Reading a nanobody interface on a DUF4186 protein

A valine on one helix of the target, a bacterial DUF4186 domain-containing protein, lies where the hydrophobic side chains of the starting nanobody converge. Around it is a mostly helical site that mixes nonpolar patches with acidic residues and takes in the target's N-terminal loop. All structures here are generated by a model, and all effects on binding are predicted from them rather than measured.

Target sequence: MRNLDTLFAVLAKSTFRAGFQLNARDLAYLQEKGLAQVLTHAEDFVQKRLAPAVIENEGKQTPMRGHPVFVAQHATACCCRGCLQQWHAIPQGRELTLDEQAYVVVVLERWLQTYVK

Starting nanobody (VHH) sequence: EVQLVESGGGVVQPGGSLRLSCAASGFPFEFIKMSWVRQAPGKGPEWVSSINPLSGTILYADSVKGRFTISRDNSKNTLYLQMNSLRPEDTALYYCARDRAIAGGGSPGGYFDHSSQGTLVTVSS

Predicted complex (target, then binder):
Amino acid sequence: MRNLDTLFAVLAKSTFRAGFQLNARDLAYLQEKGLAQVLTHAEDFVQKRLAPAVIENEGKQTPMRGHPVFVAQHATACCCRGCLQQWHAIPQGRELTLDEQAYVVVVLERWLQTYVK
Amino acid sequence: EVQLVESGGGVVQPGGSLRLSCAASGFPFEFIKMSWVRQAPGKGPEWVSSINPLSGTILYADSVKGRFTISRDNSKNTLYLQMNSLRPEDTALYYCARDRAIAGGGSPGGYFDHSSQGTLVTVSS
């Protein structure tokens, strides 16, 4: 797990990661549902798609579009277990702890809240 | 070891104000959703308010909206509840809790895995 200010400074230097932004459809969804409800979706996605020790589609676990959380995961390198290890110092090969799952959701909250006033 | 220690309770007249504090230690508070819960004499627990780690999502029970303000300072590992316009029905033991809730977050019956012992708030003439 990383200090968030340090993490976001490093992410800003990556052209690939900094290139992810919410499109009009995802932004409208976020505004309609609200950040609270979208973050509950994020908790569910993290628990079901990232947390397991063994994942069938490692490296392709997060869709590129279709939900504002998916865009946030790609923008913050929370899209697969390999990215969690590389960018967030969270080891592969075991289930995510509850604190690690909460950390990932906080990373997503910080990115998403820039789209909400 | 996880610890939650609250303070700021006391006796106040109707219409008065109190500020509760909850000091957290033994876990990464900055990544954890927090809640206030109260229990009136002879009644079950009632969820009061919840706040996400970055304060981007704040929820209140209808009974306290507009009167209570939840906040947090992640640099001090401290949770707050500012209670204004207090009423006799706000009399309760108030405690803070670590919220592990999934979907619907701070709603009644959230998944609190640790809570403080509580501070008594009495609102009476």
């Amino acid at each position: 797990m990383r200090n968030l200010d340090t993490l976001f400074a490093v992410l800003a230097k990556s052209t690939f990661r900094a290139g992810f932004q919410l499109n009009a459809r995802d932004l409208a969804y976020l505004q309609e549902k609200g950040l609270a409800q979208v973050l509950t979706h994020a908790e569910d996605f993290v628990q079901k798609r990232l947390a397991p020790a063994v994942i069938e589609n490692e490296g392709k676990q997060t869709p590129m579009r279709g939900h504002p959380v998916f865009v946030a995961q790609h923008a913050t390198a929370c899209c697969c277990r390999g990215c969690l290890q590389q960018w967030h110092a969270i080891p592969q090969g075991r289930e995510l702890t509850l604190d690690e799952q909460a950390y990932v959701v906080v990373v997503l909250e910080r990115w998403l809240q820039t789209y909400v006033k | 070891e996880v610890q939650l220690v609250e303070s700021g309770g006391g006796v106040v007249q109707p219409g008065g104000s109190l500020r509760l504090s909850c000091a957290a230690s033994g876990f990464p508070f900055e990544f954890i959703k927090m809640s206030w819960v109260r229990q009136a004499p002879g009644k079950g627990p009632e969820w009061v308010s919840s706040i996400n780690p970055l304060s981007g999502t704040i929820l209140y029970a209808d009974s306290v909206k507009g009167r209570f303000t939840i906040s947090r300072d992640n640099s001090k590992n401290t949770l707050y509840l500012q209670m204004n316009s207090l009423r006799p029905e706000d009399t309760a033991l108030y405690y803070c809790a670590r919220d592990r809730a999934i979907a619907g977050g701070g709603s009644p019956g959230g998944y609190f895995d640790h809570s403080s012992q509580g501070t008594l708030v009495t609102v009476s003439s």

Numbering runs sequentially along each chain, without an antibody scheme. The valine is target Val106, and binder Phe31, Pro53 and Leu54 rest against it. Binder Thr57 touches target Ala36, while binder Arg100 forms a salt bridge with target Asp99. Each mutant is compared with the parent sequence, meaning the best design so far, and all mutations are in the binder.

With Phe31Tyr/Gly56Thr/Ile102Arg, computed binding goes up, and this mutant becomes the parent sequence. Tyr31 keeps the ring contacts with target Met1, Leu4, Tyr103 and Val106, reaches target Ala102, and adds a hydrogen bond to the backbone of target Arg2. Where glycine hardly met the target, Thr56 lies against Leu35 and hydrogen-bonds to Glu109, which also gains a bond from binder Asn52. Arg102 replaces a nearly idle isoleucine, making a salt bridge with target Asp44 and a hydrogen bond to Gln47. Each mutation supplies a polar partner, so none can take the credit alone.

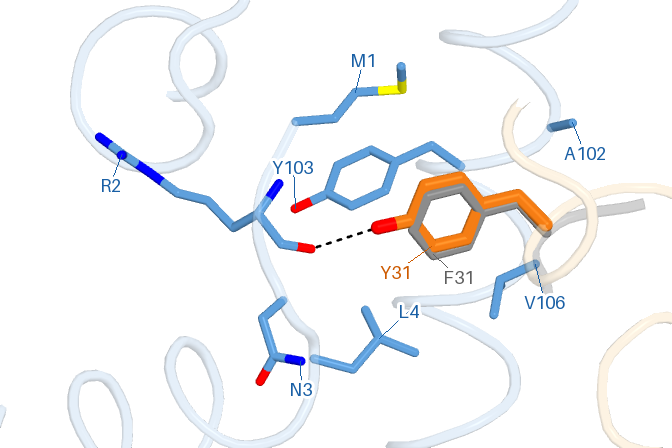
Phe31Tyr beside target Met1, Arg2, Leu4, Tyr103 and Val106, with the old side chain gray, the new one orange and target residues blue. Only one of the repeated predictions is pictured each time, with dashes for its possible hydrogen bonds; only those that persist from model to model count as bonds in the text.

Tyr31Phe/Ile32Arg/Thr56Asp sends computed binding down, so the parent sequence stays. Phe31 lacks the hydroxyl and loses the bond to target Arg2. Arg32 forms a salt bridge with target Asp99, which isoleucine only grazed, but binder Arg100 loses its own bridge to that residue. Asp56 trades the hydrogen bond to target Glu109 for one to Gln113 and puts a negative charge near the glutamate, a likely source of repulsion.

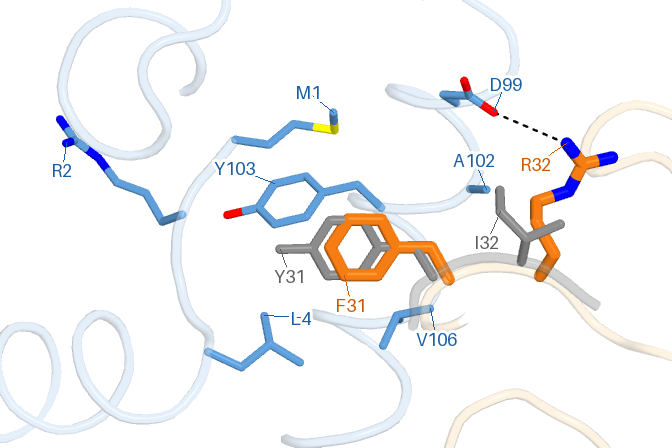
Tyr31Phe and Ile32Arg with target Arg2, Asp99, Tyr103 and Val106.

For Tyr31Trp alone, computed binding goes down sharply. Tryptophan still covers target Met1, Ala102, Tyr103 and Val106, but the contact with Leu4 and the bond to the Arg2 backbone disappear. A larger ring seems a poor substitute for one that fits the patch and carries a hydrogen-bonding group at its tip.

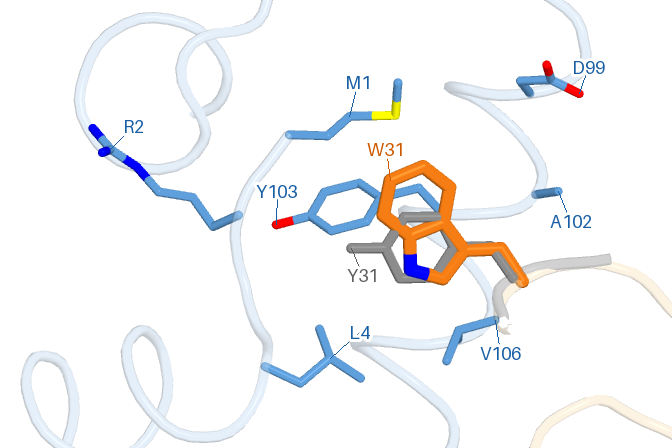
Tyr31Trp among target Met1, Arg2, Leu4, Tyr103 and Val106.

The pair Asn52Ser/Thr57Ile moves computed binding up and is carried forward. Ser52 hydrogen-bonds to target Glu109 as asparagine did, and Ile57 sits on target Ala36 as threonine did, while binder Thr56 loses touch with target Leu35. Isoleucine may be a better nonpolar match for the alanine methyl group, but the contacts do not clearly explain the gain.

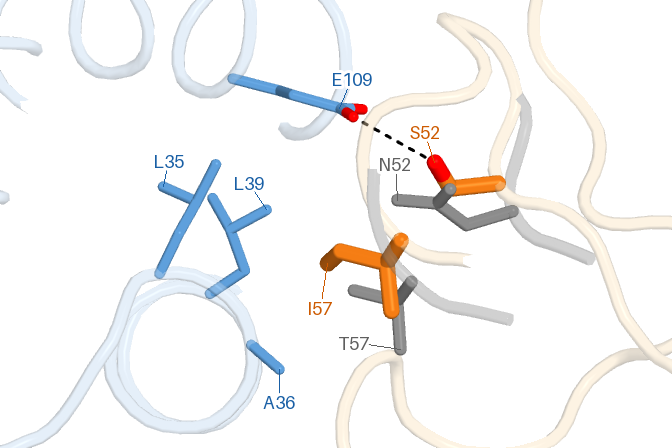
Asn52Ser and Thr57Ile with target Leu35, Ala36, Leu39 and Glu109.

After Ala103Ser, computed binding goes up, and the serine joins the parent sequence. Alanine held target Glu43 through its backbone only. Serine keeps that bond, adds a side-chain hydrogen bond to the same glutamate and settles against target Leu39. Next door, binder Gly104 gains a backbone-to-backbone bond with target Ala36. The gain belongs to this single mutation, probably because a small hydroxyl can serve the carboxylate without displacing the backbone.

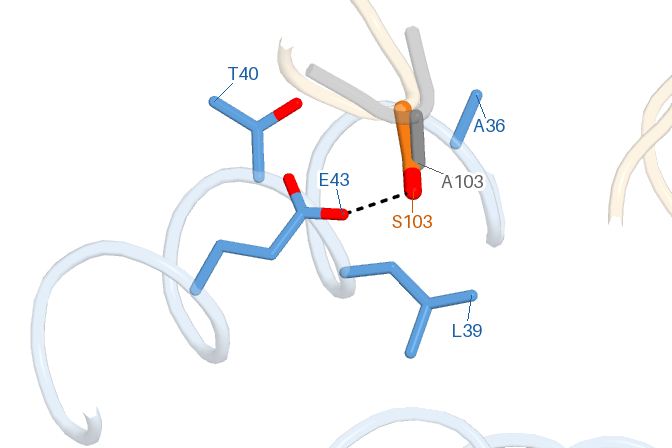
Ala103Ser beside target Ala36, Leu39, Thr40 and Glu43.

Ser52Tyr/Arg102Asn takes computed binding far down. Tyr52 leans on target Leu39 and gives up the bond to Glu109. Asn102, shorter and neutral, loses arginine's hold on target Asp44 and Gln47, and binder Ser103 loses its backbone bond to target Glu43. A new salt bridge from binder Lys33 to Glu43 apparently cannot compensate.

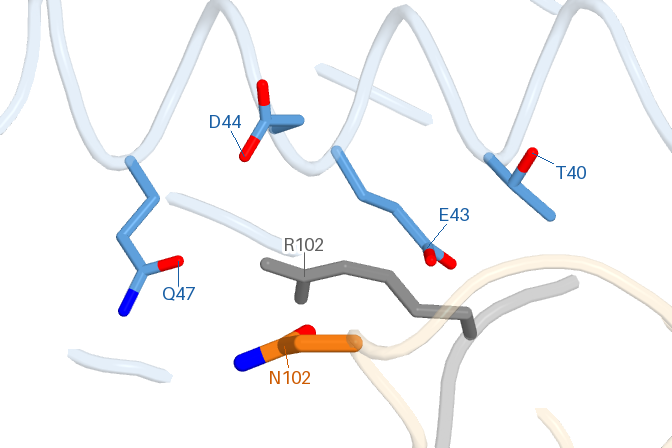
Arg102Asn with target Thr40, Glu43, Asp44 and Gln47.

In the Ser52Asn/Arg102Tyr mutant, computed binding goes down. Asn52 preserves the bond to target Glu109. Tyr102 lies along target Glu43 and still hydrogen-bonds to Gln47, but has no charge to pair with Asp44. The missing salt bridge is a plausible cause, though binder Thr56 and Ser103 also lose some packing.

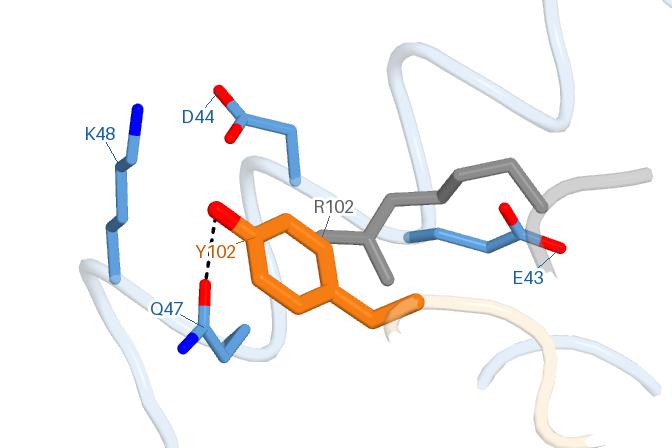
Arg102Tyr near target Glu43, Asp44, Gln47 and Lys48, with the old binder overlaid on the new pose.

With Tyr31Phe/Ser103Asp/Gly105Ala, computed binding goes down steeply. Phe31 stays on the nonpolar patch but drops the bond to target Arg2. Asp103 loses serine's bonds to target Glu43, as might be expected when one carboxylate faces another, and binder Arg102 loses its bridge to target Asp44. Position 105 has little contact with the target before or after. The separate costs are unknown.

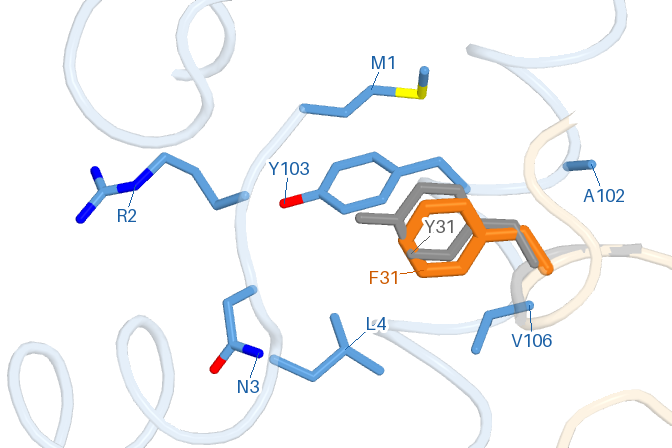
Tyr31Phe with target Met1, Arg2, Leu4, Tyr103 and Val106.

Ser52His/Leu54Tyr brings computed binding down by a wide margin. His52 still hydrogen-bonds to target Glu109. Leu54 spanned target Val106, Glu109 and Arg110, whereas Tyr54 touches Val106 and Leu4. Elsewhere, binder Arg102 comes away from target Thr40, Glu43 and Asp44, which suggests that the bulkier pair shifts how the nanobody sits.

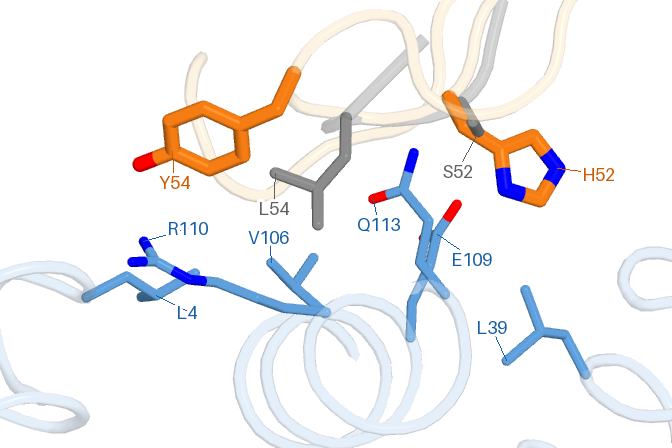
Ser52His and Leu54Tyr with target Leu4, Leu39, Val106, Glu109 and Arg110.

For Tyr31Val/Arg98Tyr, computed binding goes far down. The mutant cannot be placed reliably on the target, so there are no new contacts to interpret. In the parent sequence, Tyr31 engages target Met1, Arg2 and Tyr103, while Arg98 only brushes target Asp99. Losing the ring could matter, but so could a change in loop shape from replacing the arginine.

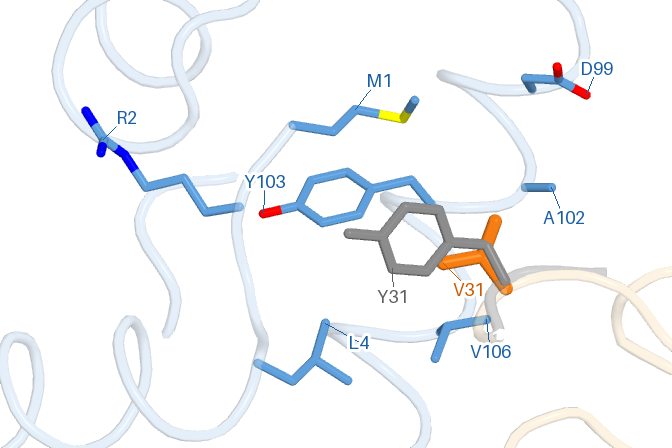
Tyr31Val with target Met1, Arg2, Leu4, Tyr103 and Val106.

When Ser52Asn/Gly105Tyr is introduced, computed binding goes up, giving a new parent sequence. Asn52 bonds to target Glu109 just as serine did, and Tyr105 finds no lasting partner, where glycine had skimmed target Thr40. Binder Ile32 gains contact with target Asp99, but binder Thr56 leaves target Gln113 and binder Gly104 loses its bond to target Ala36. These contacts leave the improvement unexplained.

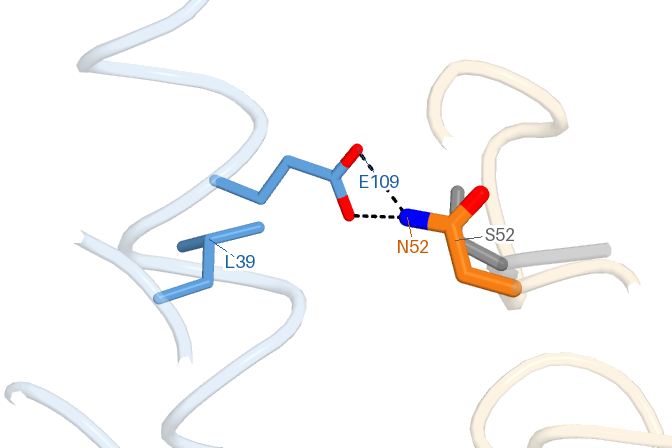
Ser52Asn beside target Leu39 and Glu109.

Phe27Gly/Leu54Phe/Thr56Asn drives computed binding sharply down. Phe54 keeps leucine's partners and adds target Leu4, and Asn56 retains the hydrogen bond to target Glu109 without threonine's packing. Phe27 scarcely met the target, though replacing it with glycine may loosen its loop. The damage may be indirect, since binder Arg102 loses its bridge to target Asp44 and binder Ser103 its backbone bond to target Glu43.

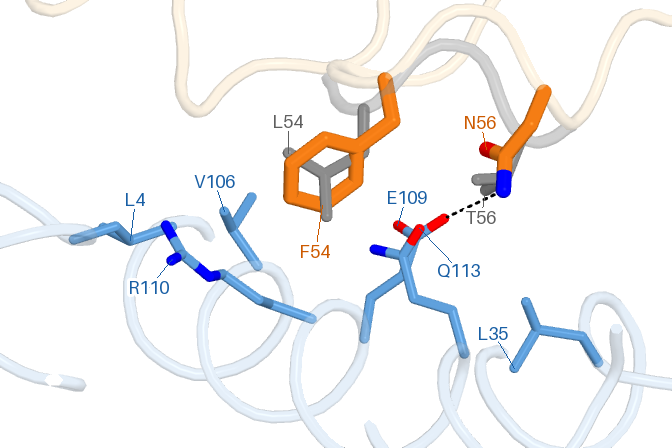
Leu54Phe and Thr56Asn with target Leu4, Val106, Glu109 and Arg110.

With Ile57Ala/Arg100His/Arg102Val, computed binding goes down a long way. Ala57 still touches target Ala36, and His100 still touches target Leu98, but the salt bridge to Asp99 is gone. Val102 loses the bridge to target Asp44 and hardly reaches Gln47. Binder Asn52 also releases target Glu109. Removing both arginines probably costs much on this acidic surface, even though binder Lys33 picks up target Glu43.

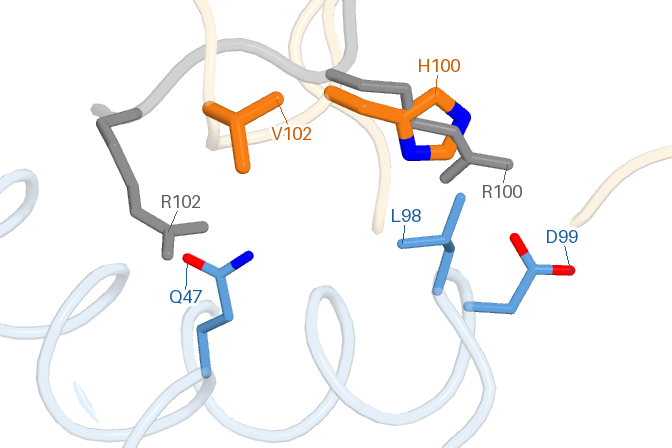
Arg100His and Arg102Val near target Gln47, Leu98 and Asp99, with the old binder overlaid on the new pose.

The Asn52Lys/Arg100Phe mutant sees computed binding go down steeply. Lys52 exchanges the hydrogen bond to target Glu109 for a salt bridge with Glu43. Phe100 keeps the contact with target Leu98 but cannot pair with Asp99, and binder Thr56 and Ser103 lose packing. A salt bridge in a new place does not appear to repay these losses.

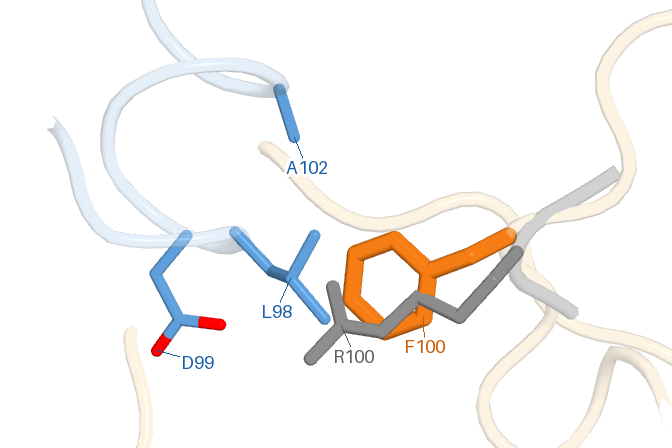
Arg100Phe beside target Leu98, Asp99 and Ala102.

Asn52Tyr/Arg102Ser pushes computed binding far down. Tyrosine at 52 again rests on target Leu39 with no bond to Glu109. Ser102 only grazes target Glu43, leaving Asp44 and Gln47 without their arginine, and binder Ser103 loses its backbone bond to Glu43. The pattern resembles Ser52Tyr/Arg102Asn and likewise does not separate the two positions.

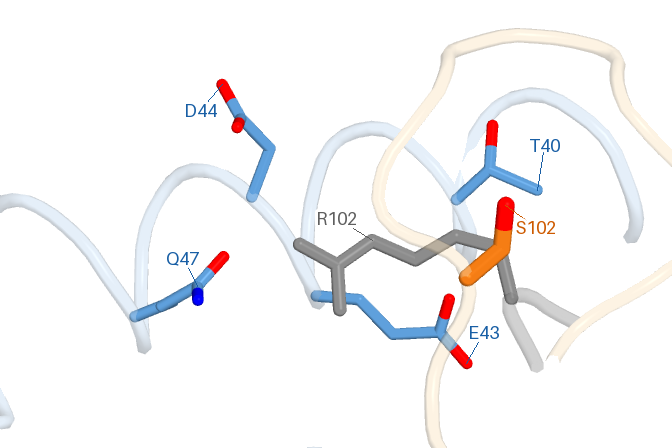
Arg102Ser with target Thr40, Glu43, Asp44 and Gln47.

For Leu54Phe/Arg102Tyr, computed binding goes down heavily. No trustworthy arrangement of the complex emerges, so the new contacts are unknown. The mutations remove both the leucine on target Val106 and the arginine on target Asp44, and disturbing these separate parts of the site together may leave the nanobody poorly anchored.

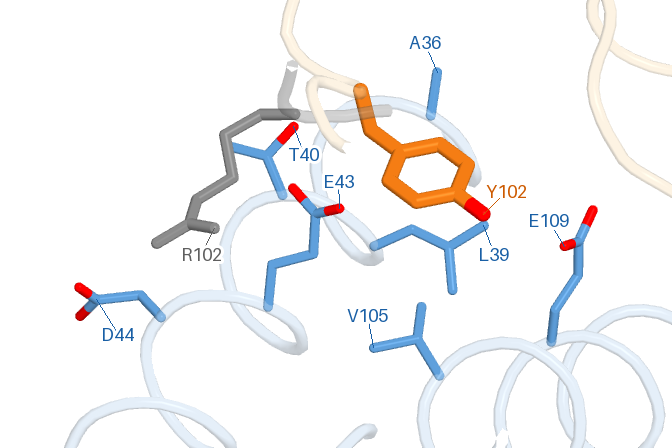
Arg102Tyr with target Leu39, Thr40, Glu43 and Asp44.

With Arg102Val by itself, computed binding goes sharply down. Arginine lay along target Thr40, Glu43 and Asp44, pairing with the aspartate and hydrogen-bonding to Gln47, while valine scarcely reaches this helix. Binder Ser103 also loses its hold on target Leu39 and Glu43. This mutant isolates position 102 and suggests that arginine both makes its own contacts and steadies its neighbour.

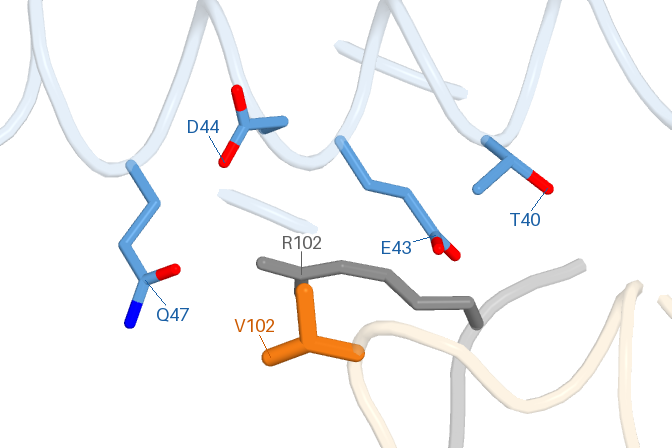
Arg102Val with target Thr40, Glu43, Asp44 and Gln47.

The best design overall is the parent sequence that came from Ser52Asn/Gly105Tyr. It differs from the start by Phe31Tyr/Gly56Thr/Thr57Ile/Ile102Arg/Ala103Ser/Gly105Tyr, with position 52 back at asparagine. Its computed binding is far above that of the start, and its interface is modelled with confidence.

Final sequence: EVQLVESGGGVVQPGGSLRLSCAASGFPFEYIKMSWVRQAPGKGPEWVSSINPLSTIILYADSVKGRFTISRDNSKNTLYLQMNSLRPEDTALYYCARDRARSGYGSPGGYFDHSSQGTLVTVSS

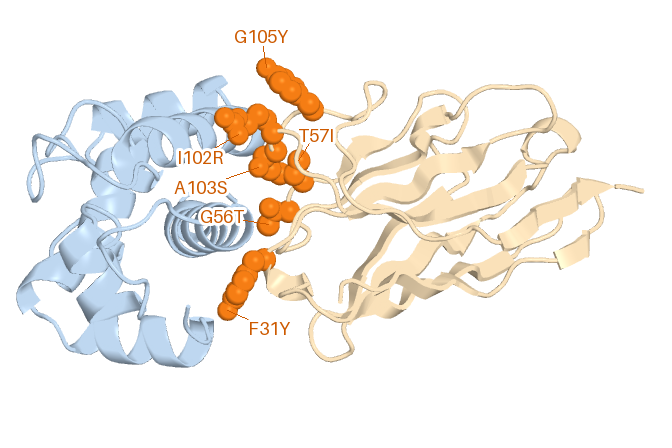
The whole final complex, with the target pale blue, the binder pale orange and the side chains that differ from the start as orange spheres.

The predictions favor a binder that meets this target's acidic residues with positive charges and hydrogen-bond donors while covering the nonpolar patch around Val106. Single mutations give the firmest support to three binder residues: Tyr31, a ring that also bonds to the backbone of target Arg2; Arg102, a long cation for target Asp44 and Gln47; and Ser103, a small donor for target Glu43. Combined mutations point, less firmly, to binder Arg100 for target Asp99, binder Leu54 on target Val106, binder Ile57 on target Ala36, and binder Thr56 with asparagine or serine at 52 for target Glu109. Binder Tyr105 is retained without a clear role.

The predictions disfavor tryptophan at 31 and valine at 102, and every mutant that removes the arginine at 100 or 102 fares worse. With the caution due to mutations made together, they also argue against aspartate at 56 or 103, next to the target's glutamates, and against bulky side chains at 52 or aromatic ones at 54.